# Designing a minibinder for holo-[acyl-carrier-protein] synthase

How does a small protein grip a surface crowded with arginine? This site on bacterial holo-[acyl-carrier-protein] synthase mixes long, positively charged side chains with nonpolar patches, exposed backbone and a loop bearing an aspartate. A binder has to fit that uneven surface while compensating for the water it strips from charged and polar groups.

Target sequence: MDIVDLAMFQEQLDDKASSFVEGTFTQREIATAKARSKTRQARFFAARFAAKEALIKAWSTALWGQPPVLSHVDMREIEVCMDDFGRPGLVFHGAVAQAIETLGSIVCHLSLTHDGGYAAAVVVLEVRNI

Starting binder, 77 residues: MKTYEVVKAWKEGGLYHVKLPDGSSIAIYRDDFDSKFEASLFDKNGEFVDELPAEDVEFEVDGKVLTVEEIVEYIRQ

Predicted starting complex, target first:
Amino acid sequence: MDIVDLAMFQEQLDDKASSFVEGTFTQREIATAKARSKTRQARFFAARFAAKEALIKAWSTALWGQPPVLSHVDMREIEVCMDDFGRPGLVFHGAVAQAIETLGSIVCHLSLTHDGGYAAAVVVLEVRNI
Amino acid sequence: MKTYEVVKAWKEGGLYHVKLPDGSSIAIYRDDFDSKFEASLFDKNGEFVDELPAEDVEFEVDGKVLTVEEIVEYIRQ
Repeated sequence: MDIVDLAMFQEQLDDKASSFVEGTFTQREIATAKARSKTRQARFFAARFAAKEALIKAWSTALWGQPPVLSHVDMREIEVCMDDFGRPGLVFHGAVAQAIETLGSIVCHLSLTHDGGYAAAVVVLEVRNI
Repeated sequence: MKTYEVVKAWKEGGLYHVKLPDGSSIAIYRDDFDSKFEASLFDKNGEFVDELPAEDVEFEVDGKVLTVEEIVEYIRQ
């Protein structure tokens, strides 16, 4: 699980000298965000940031008692996608995709919300018995 | 209720797009949190203009009037 303060996150987004957005989100996530009003863009990005962080935490816990598989996790390799019915999910790319598959057969569940000036995400990572 | 004539409609990424005769466009998507359809109007230069209440918007395609749900399904087809 991860929780993001929207006001503080908006300050991060407003920093025009920063490469935070391009370094954190895929081109598809950025393009999809831009279809929204400015206020909705902040929630969009914050919820996706929380989702990527929540996945990293769930993955770390799945490795309990074992060393990290990757020394660096590129958050662009953890993509938040919506299905045709508005349900959020995670798609993995590159090094993250290869490394996370070493857990075995995985199923990832994602839920997003916002309330009271915060965005939050919950990730449940299932490793199916092989 | 406002009805928009459709010149072209397509899906790209997580968005459903409708091109209008004046060169403006409407992007349709589901909200991340409640999954309800949302719509945004863009001008002919691709700049965000405003949010549109999805329940107050319809589309005219080939002489038929479609709701937001129906044009999304038309695009998916």

All structures and binding outcomes here come from computation, and none has been measured. Each step makes one or more mutations in the binder and compares the variant with the reference, the best design up to that point.

## The central hairpin and the helix

Step 1. What does Phe33→Gln + Ser40→Tyr, in a loop and the following strand 5, do to binding?

Result: The pair is predicted to weaken binding severely and is dropped. In the reference, Phe33 lies against target Arg43, Ala47, Leu112, Thr113 and His114, while Ser40 hydrogen-bonds to the backbone of target Ala35. The variant cannot be placed reliably on the target. Losing a well-packed ring and crowding a small residue's space are both plausible causes, but their effects cannot be separated.

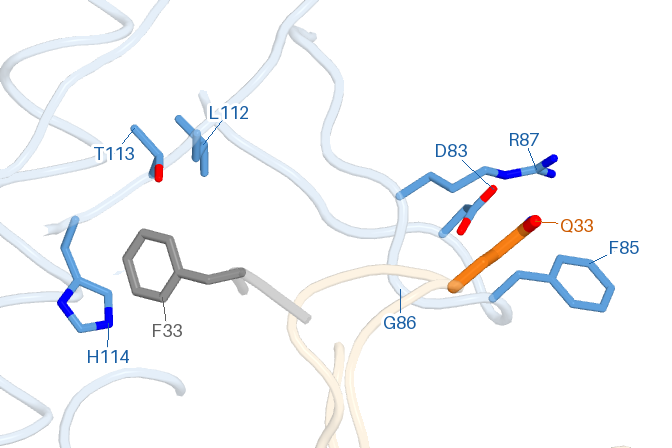
Phe33→Gln laid onto the earlier design's pose near target Leu112, Thr113 and His114, with the old side chain gray, the new one orange and target residues blue. Each close-up shows one of several predicted models, with close polar atoms joined by dashes; the text counts only contacts that most of the models share.

Step 2. How does Arg76→Ala, in the binder's helix, fare?

Result: Predicted binding is about the same, and Arg76 stays. The arginine forms a salt bridge with target Asp84 and a hydrogen bond to its backbone, whereas alanine makes no lasting contact. These interactions may earn little more than they cost in lost hydration and side-chain freedom.

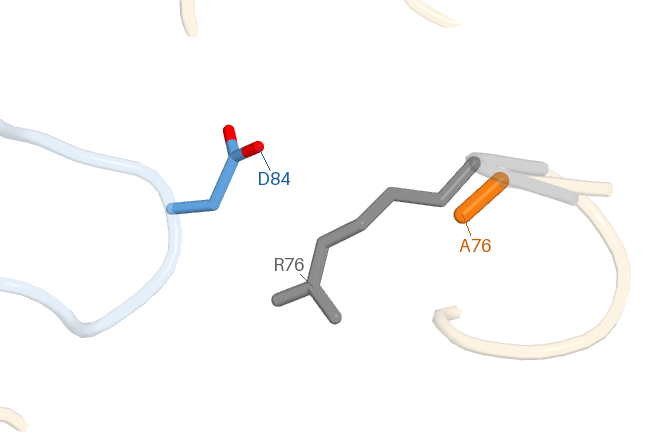
Arg76→Ala beside target Asp84.

Step 3. What follows from Ser35→Asn in strand 5?

Result: The mutation is predicted to leave binding essentially unchanged, so Ser35 is retained. Both residues rest against target Gly86, but the hydrogen bond moves from the backbone of Gly86 to that of target Phe85. One small polar side chain seems to stand in for the other.

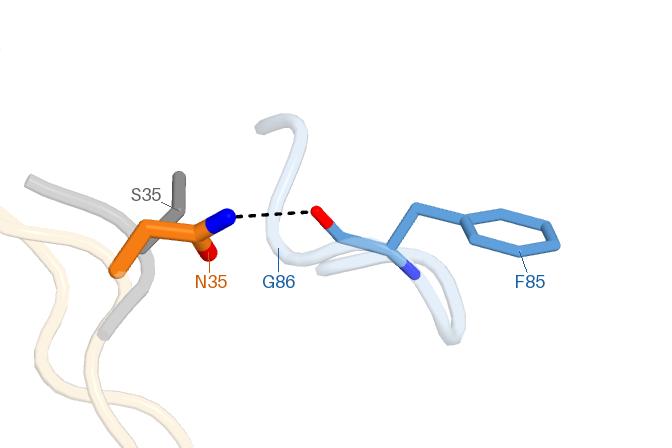
Ser35→Asn with target Phe85 and Gly86.

Step 4. Further along strand 5, what is the effect of Phe42→Met?

Result: Methionine is predicted to improve binding, and this variant becomes the reference. Old and new side chains both touch target Ala35, so the contacts alone do not explain the gain. A flexible, unbranched nonpolar chain may settle against the small alanine more comfortably than a rigid ring.

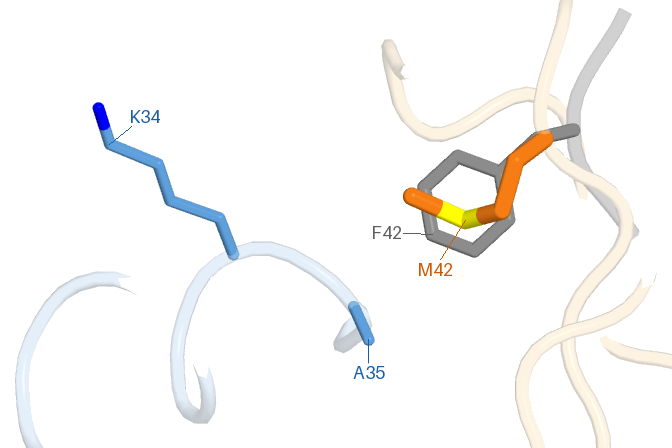
Phe42→Met next to target Lys34 and Ala35.

Step 5. What happens with Met42→Tyr?

Result: This mutation is predicted to impair binding greatly, and Met42 remains. Where methionine sits against target Ala35, tyrosine yields no dependable model of the complex. Because phenylalanine is accommodated here, the added hydroxyl is a reasonable suspect: it lengthens the side chain and needs a hydrogen-bond partner if buried.

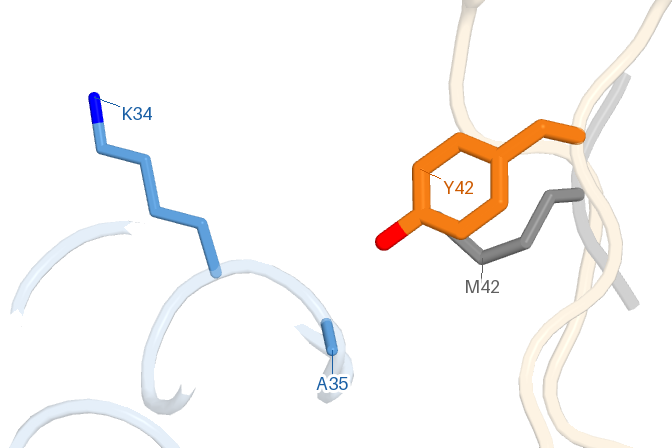
Met42→Tyr with target Lys34 and Ala35.

Step 6. Back in the helix, how does Arg76→Lys compare?

Result: Little change in binding is predicted, and the reference stands. Lysine still touches target Asp84 but lacks arginine's salt bridge. Elsewhere, binder Tyr29 gains contact with target Ala35, and binder Ser35 with target Gly86. As with alanine, the bridge appears dispensable.

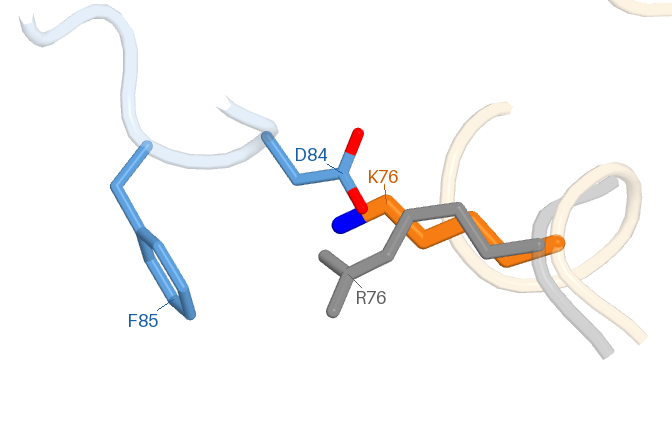
Arg76→Lys near target Asp84 and Phe85.

## The flanking loops and strands

Step 7. What does the loop mutation Phe48→His do?

Result: It is predicted to weaken binding and is not kept. Phe48 spans target Ala35, Arg36 and Ser37. Histidine reaches only the latter two, although binder Tyr29 picks up contact with the alanine. A smaller, more polar ring probably covers this stretch less effectively.

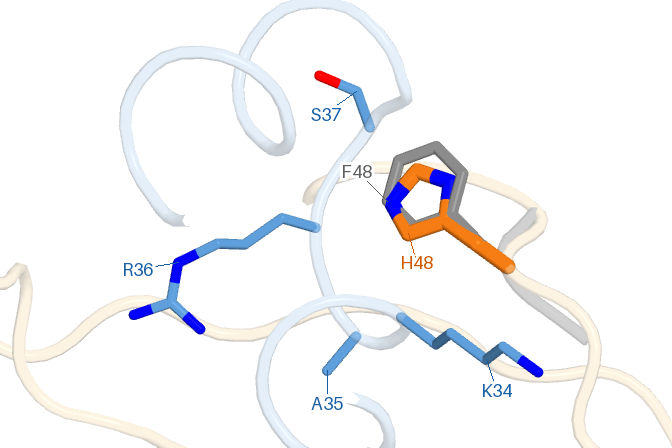
Phe48→His alongside target Lys34, Ala35, Arg36 and Ser37.

Step 8. What comes of Met42→Tyr + Glu51→Asp, in strands 5 and 6?

Result: Together they are predicted to impair binding sharply, so neither is adopted. In the reference, Met42 touches target Ala35, and Glu51 makes a hydrogen bond to target Ser37 and a salt bridge with target Arg40. The variant's placement is too uncertain to assign contacts. Aspartate has less reach than glutamate, but Tyr42 alone already produces a large loss, leaving the effect of Asp51 unknown.

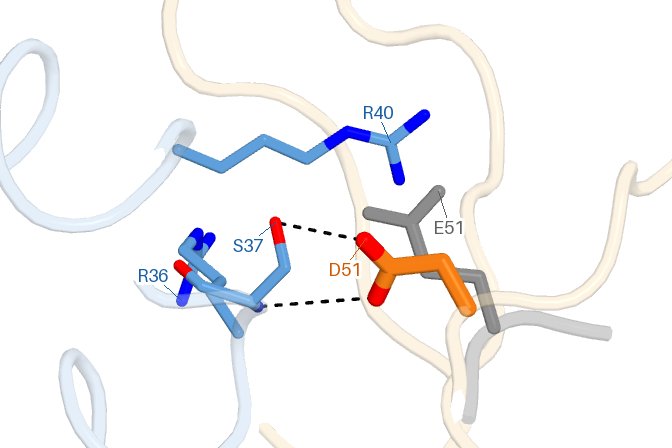
Glu51→Asp with target Arg36, Ser37 and Arg40.

Step 9. How does the binder respond to Lys8→Glu + Glu60→Leu, in strands 2 and 7?

Result: Binding is predicted to hold steady, and the reference is unchanged. Neither position has a persistent target contact before or after mutation, which probably explains why reversing one charge and removing another matters so little.

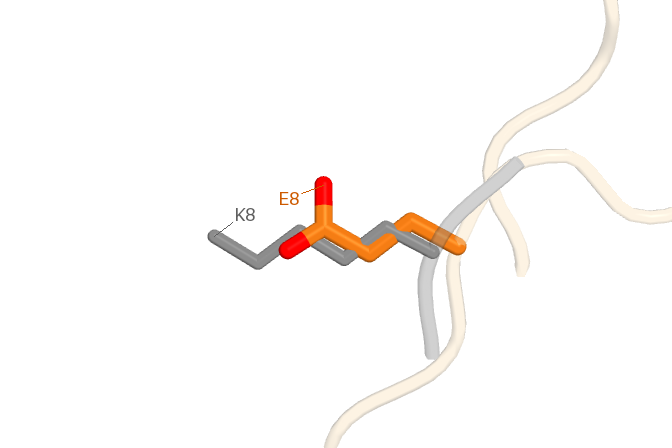
Lys8→Glu, with no target residue close enough to draw.

Step 10. What is the effect of Phe48→Tyr?

Result: Predicted binding is comparable, and Phe48 stays. Tyrosine covers the same target residues, Ala35, Arg36 and Ser37, while binder Glu51 loses its hydrogen bond to that serine. Unlike position 42, this loop position seems to have room for a hydroxyl on the ring.

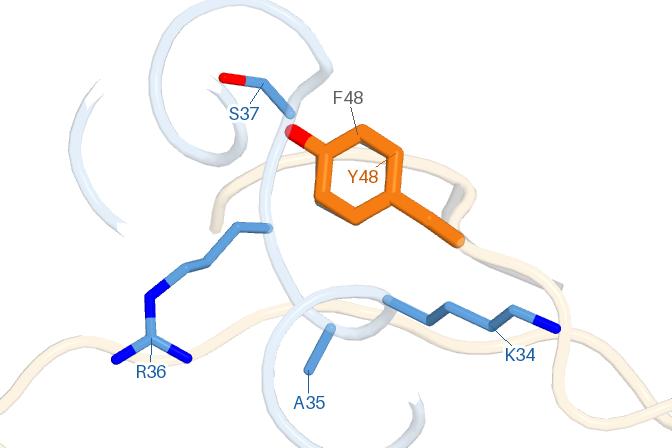
Phe48→Tyr beside target Lys34 through Ser37.

Step 11. What does Gly14→Glu do in the loop between strands 2 and 3?

Result: Glutamate is predicted to strengthen binding and joins Met42 in the reference. Glycine only grazes target Thr32. Glu14 lies against target Arg28, Cys81 and Met82, forming a salt bridge with the arginine and a hydrogen bond to the methionine's backbone. Binder Tyr29 also gains contact with target Ala35. The benefit plausibly comes from length and charge together: the methylene groups provide packing and carry the carboxylate out to partners that glycine cannot reach.

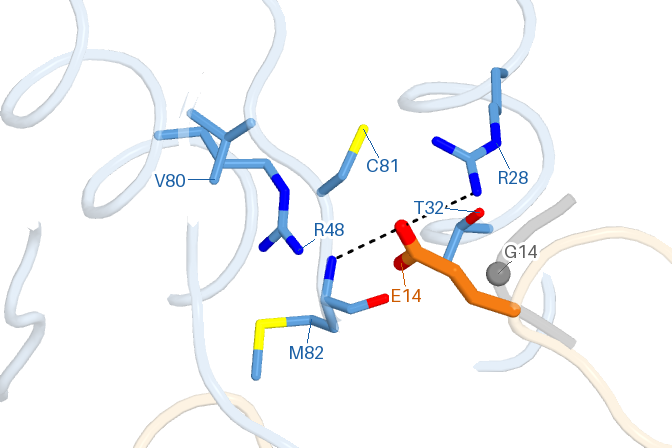
Gly14→Glu among target Arg28, Thr32, Arg48, Cys81 and Met82.

Step 12. How do two loop mutations, Asp32→Ile + Phe48→Tyr, fare together?

Result: The combination is predicted to weaken binding greatly and is set aside. Asp32 forms salt bridges with target Arg36 and Arg48, which isoleucine trades for nonpolar contacts with target Met82, Pro88 and Leu112. Tyr48 keeps the ring's contacts with target Arg36 and Ser37 and adds Ala35.

The changes spread through the binder. Asp31 loses its bridge to target Arg40, Phe33 its contact with target Arg43, and Arg30 its hydrogen bond to the backbone of target Asp84. New contacts, from Glu14 to target Arg48 and from Arg30 to target Met82, evidently do not compensate. Since Tyr48 is tolerated in step 10, suspicion falls on removing the acid at position 32.

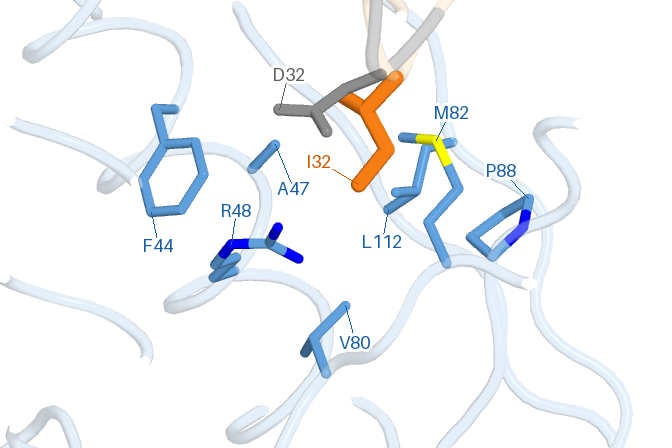
Asp32→Ile amid target Phe44, Arg48, Met82, Pro88 and Leu112.

Step 13. What does Phe48→Tyr do alone, now that Glu14 is present?

Result: No appreciable change in binding is predicted, so Phe48 is retained. Tyrosine adds target Ala35 to the contacts with Arg36 and Ser37. Binder Glu14 gains a bridge to target Arg48, while binder Glu51 lets go of target Ser37. This variant differs from that of step 12 only at position 32, which ties that large loss to Asp32→Ile.

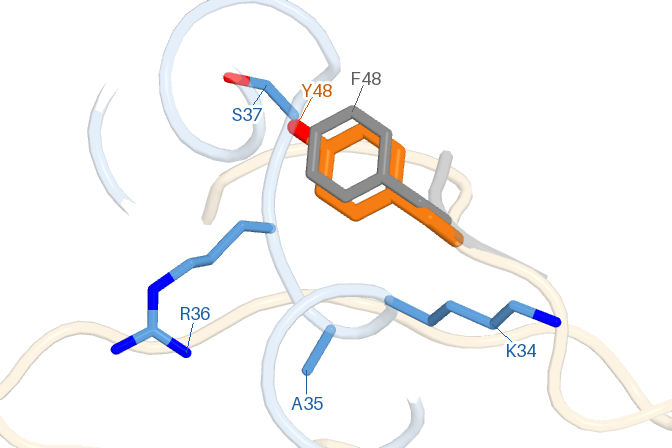
Phe48→Tyr with target Lys34, Ala35, Arg36 and Ser37.

Step 14. What follows from Gly13→Asn + Tyr16→Glu, in a loop and the adjoining strand 3?

Result: The pair is predicted to improve binding, and both mutations enter the reference. Gly13 has no stable contact, whereas Asn13 rests against target Arg28. Tyr16 merely brushes target Asp84, and Glu16 has no regular partner. Binder Arg76 also gains a salt bridge with target Asp84. The added contacts may help, as may extra negative charge facing an arginine-rich site, but neither mutation can be credited alone.

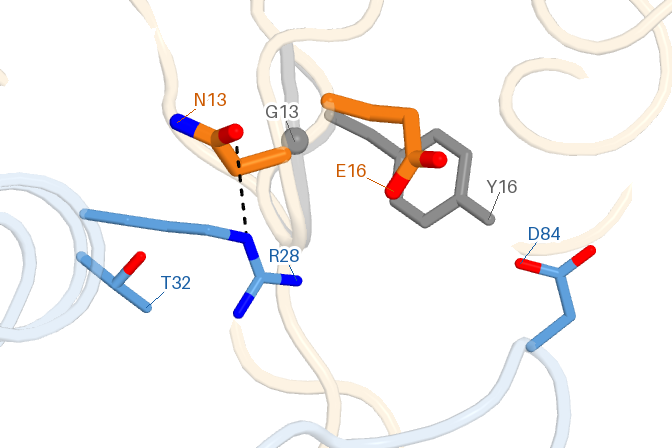
Gly13→Asn + Tyr16→Glu with target Arg28, Thr32 and Asp84.

Step 15. How does Phe48→Ser compare?

Result: Serine is predicted to impair binding severely and is discarded. The phenyl ring presses on target Arg36 and Ser37, while serine only skims the target from Lys34 to Ser37. Binder Asp31 loses its bridge to target Arg40, although binder Asp32 gains contact with target Phe44. Taken with histidine and tyrosine, this suggests that position 48 needs the broad face of a six-membered ring.

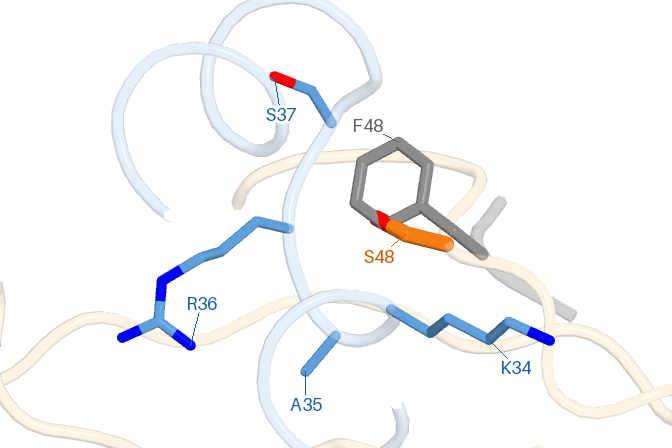
Phe48→Ser near target Lys34 through Ser37.

Step 16. What happens with Met42→Trp in strand 5?

Result: Tryptophan is predicted to weaken binding by a wide margin, so Met42 stays. The new ring touches target Lys34 as well as Ala35. Binder Arg30 and Glu51 gain backbone-mediated hydrogen bonds with target Arg36 and Ser37, respectively, and binder Asp32 meets target Phe44. However, binder Phe48 loses contact with target Arg36. The bulky indole may disturb neighboring packing, at a cost that the extra contacts do not repay.

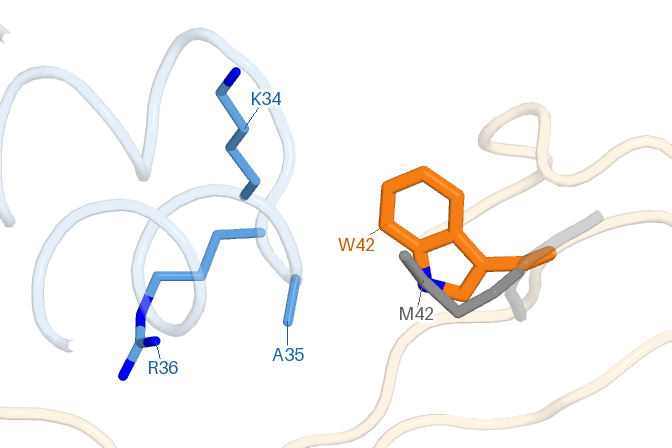
Met42→Trp beside target Lys34, Ala35 and Arg36.

## Around the target's arginines

Step 17. What is the effect of Asp32→Glu + Glu51→Trp, in the hairpin loop and strand 6?

Result: Binding is predicted to stay about level, and neither mutation is carried forward. Glu32 preserves the bridges to target Arg36 and Arg48 and adds contact with target Met82 and Leu112. Trp51 gives up glutamate's bonds to target Ser37 and Arg40, scarcely reaching the latter. Binder Asp31 switches its bridge from target Arg40 to Arg43. Either acid appears workable at position 32, although a gain from one mutation could mask a loss from the other.

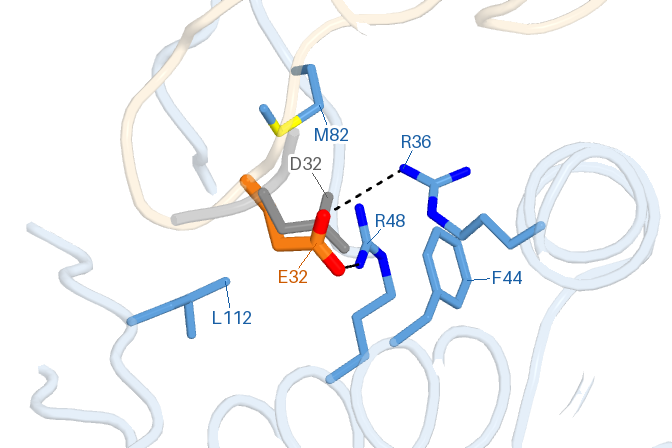
Asp32→Glu among target Arg36, Phe44, Arg48, Met82 and Leu112.

Step 18. What does Glu38→Lys do in strand 5?

Result: The charge reversal is predicted to have little effect on binding, and Glu38 remains. A salt bridge with target Arg40 gives way to two positive charges close together, so the contacts do not explain the neutral outcome. Water and side-chain flexibility may soften the repulsion.

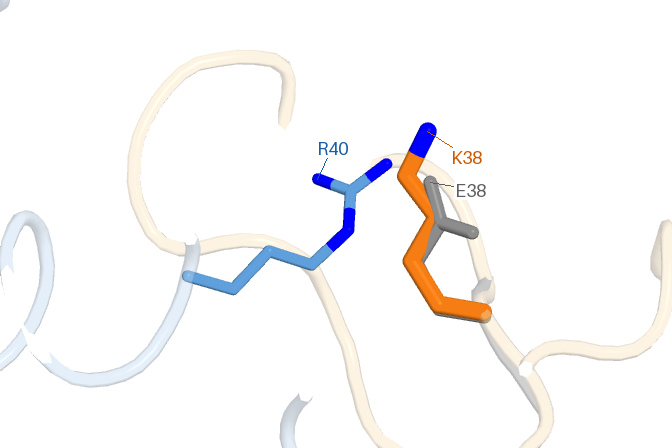
Glu38→Lys next to target Arg40.

Step 19. How does the loop mutation Asn13→Phe fare?

Result: Predicted binding is much the same, and Asn13 is kept. Phenylalanine maintains the contact with target Arg28 and extends to target Ala31. With an amide and an aromatic ring performing alike, this position seems fairly permissive.

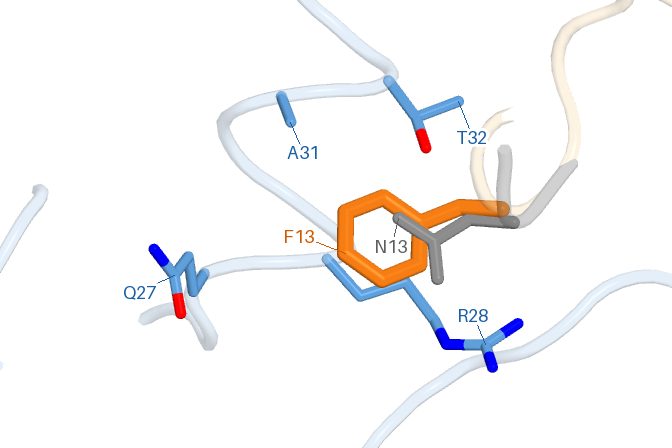
Asn13→Phe with target Gln27, Arg28, Ala31 and Thr32.

## The interface as a whole

The best design overall is the reference from step 14, carrying Gly13→Asn + Gly14→Glu + Tyr16→Glu + Phe42→Met. Together these mutations are predicted to strengthen binding greatly over the start, and the interface is modelled with confidence.

Final binder: MKTYEVVKAWKENELEHVKLPDGSSIAIYRDDFDSKFEASLMDKNGEFVDELPAEDVEFEVDGKVLTVEEIVEYIRQ

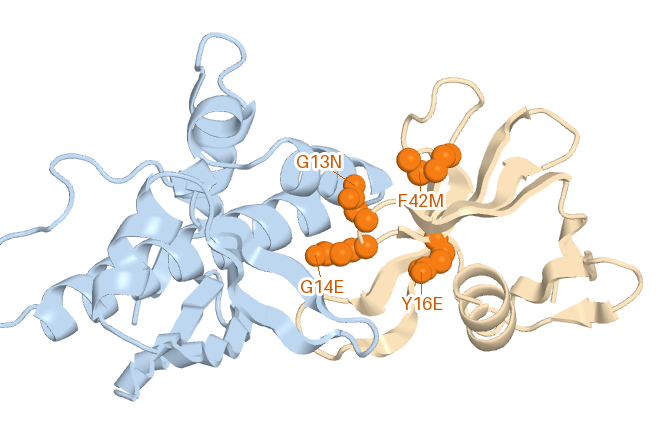
The whole final complex, with the target pale blue, the binder pale orange and side chains that differ from the start as orange spheres.

The predictions favor acidic side chains at particular places. In the final model, binder Glu14 pairs with target Arg28 and Arg48 and bonds to the backbone of target Met82, while binder Asp32 bridges target Arg36 and Arg48. Glutamate may also serve at position 32. Other salt bridges seem to matter less, since those of binder Glu38 and Arg76 can each be lost at little predicted cost.

Around these charges, the predictions favor well-fitted nonpolar groups: a slender methionine at binder position 42 against target Ala35, and phenylalanine or tyrosine at position 48 over target Arg36 and Ser37. Binder Phe33, which reaches the target strand from Leu112 to His114, and the small Ser40 are best retained, though they are tested only together. Likewise, binder Asn13 and Glu16 are supported as a pair.

The changes to avoid, according to these predictions, are isoleucine in place of the acid at binder position 32, tyrosine or tryptophan at 42, and smaller, more polar side chains at 48.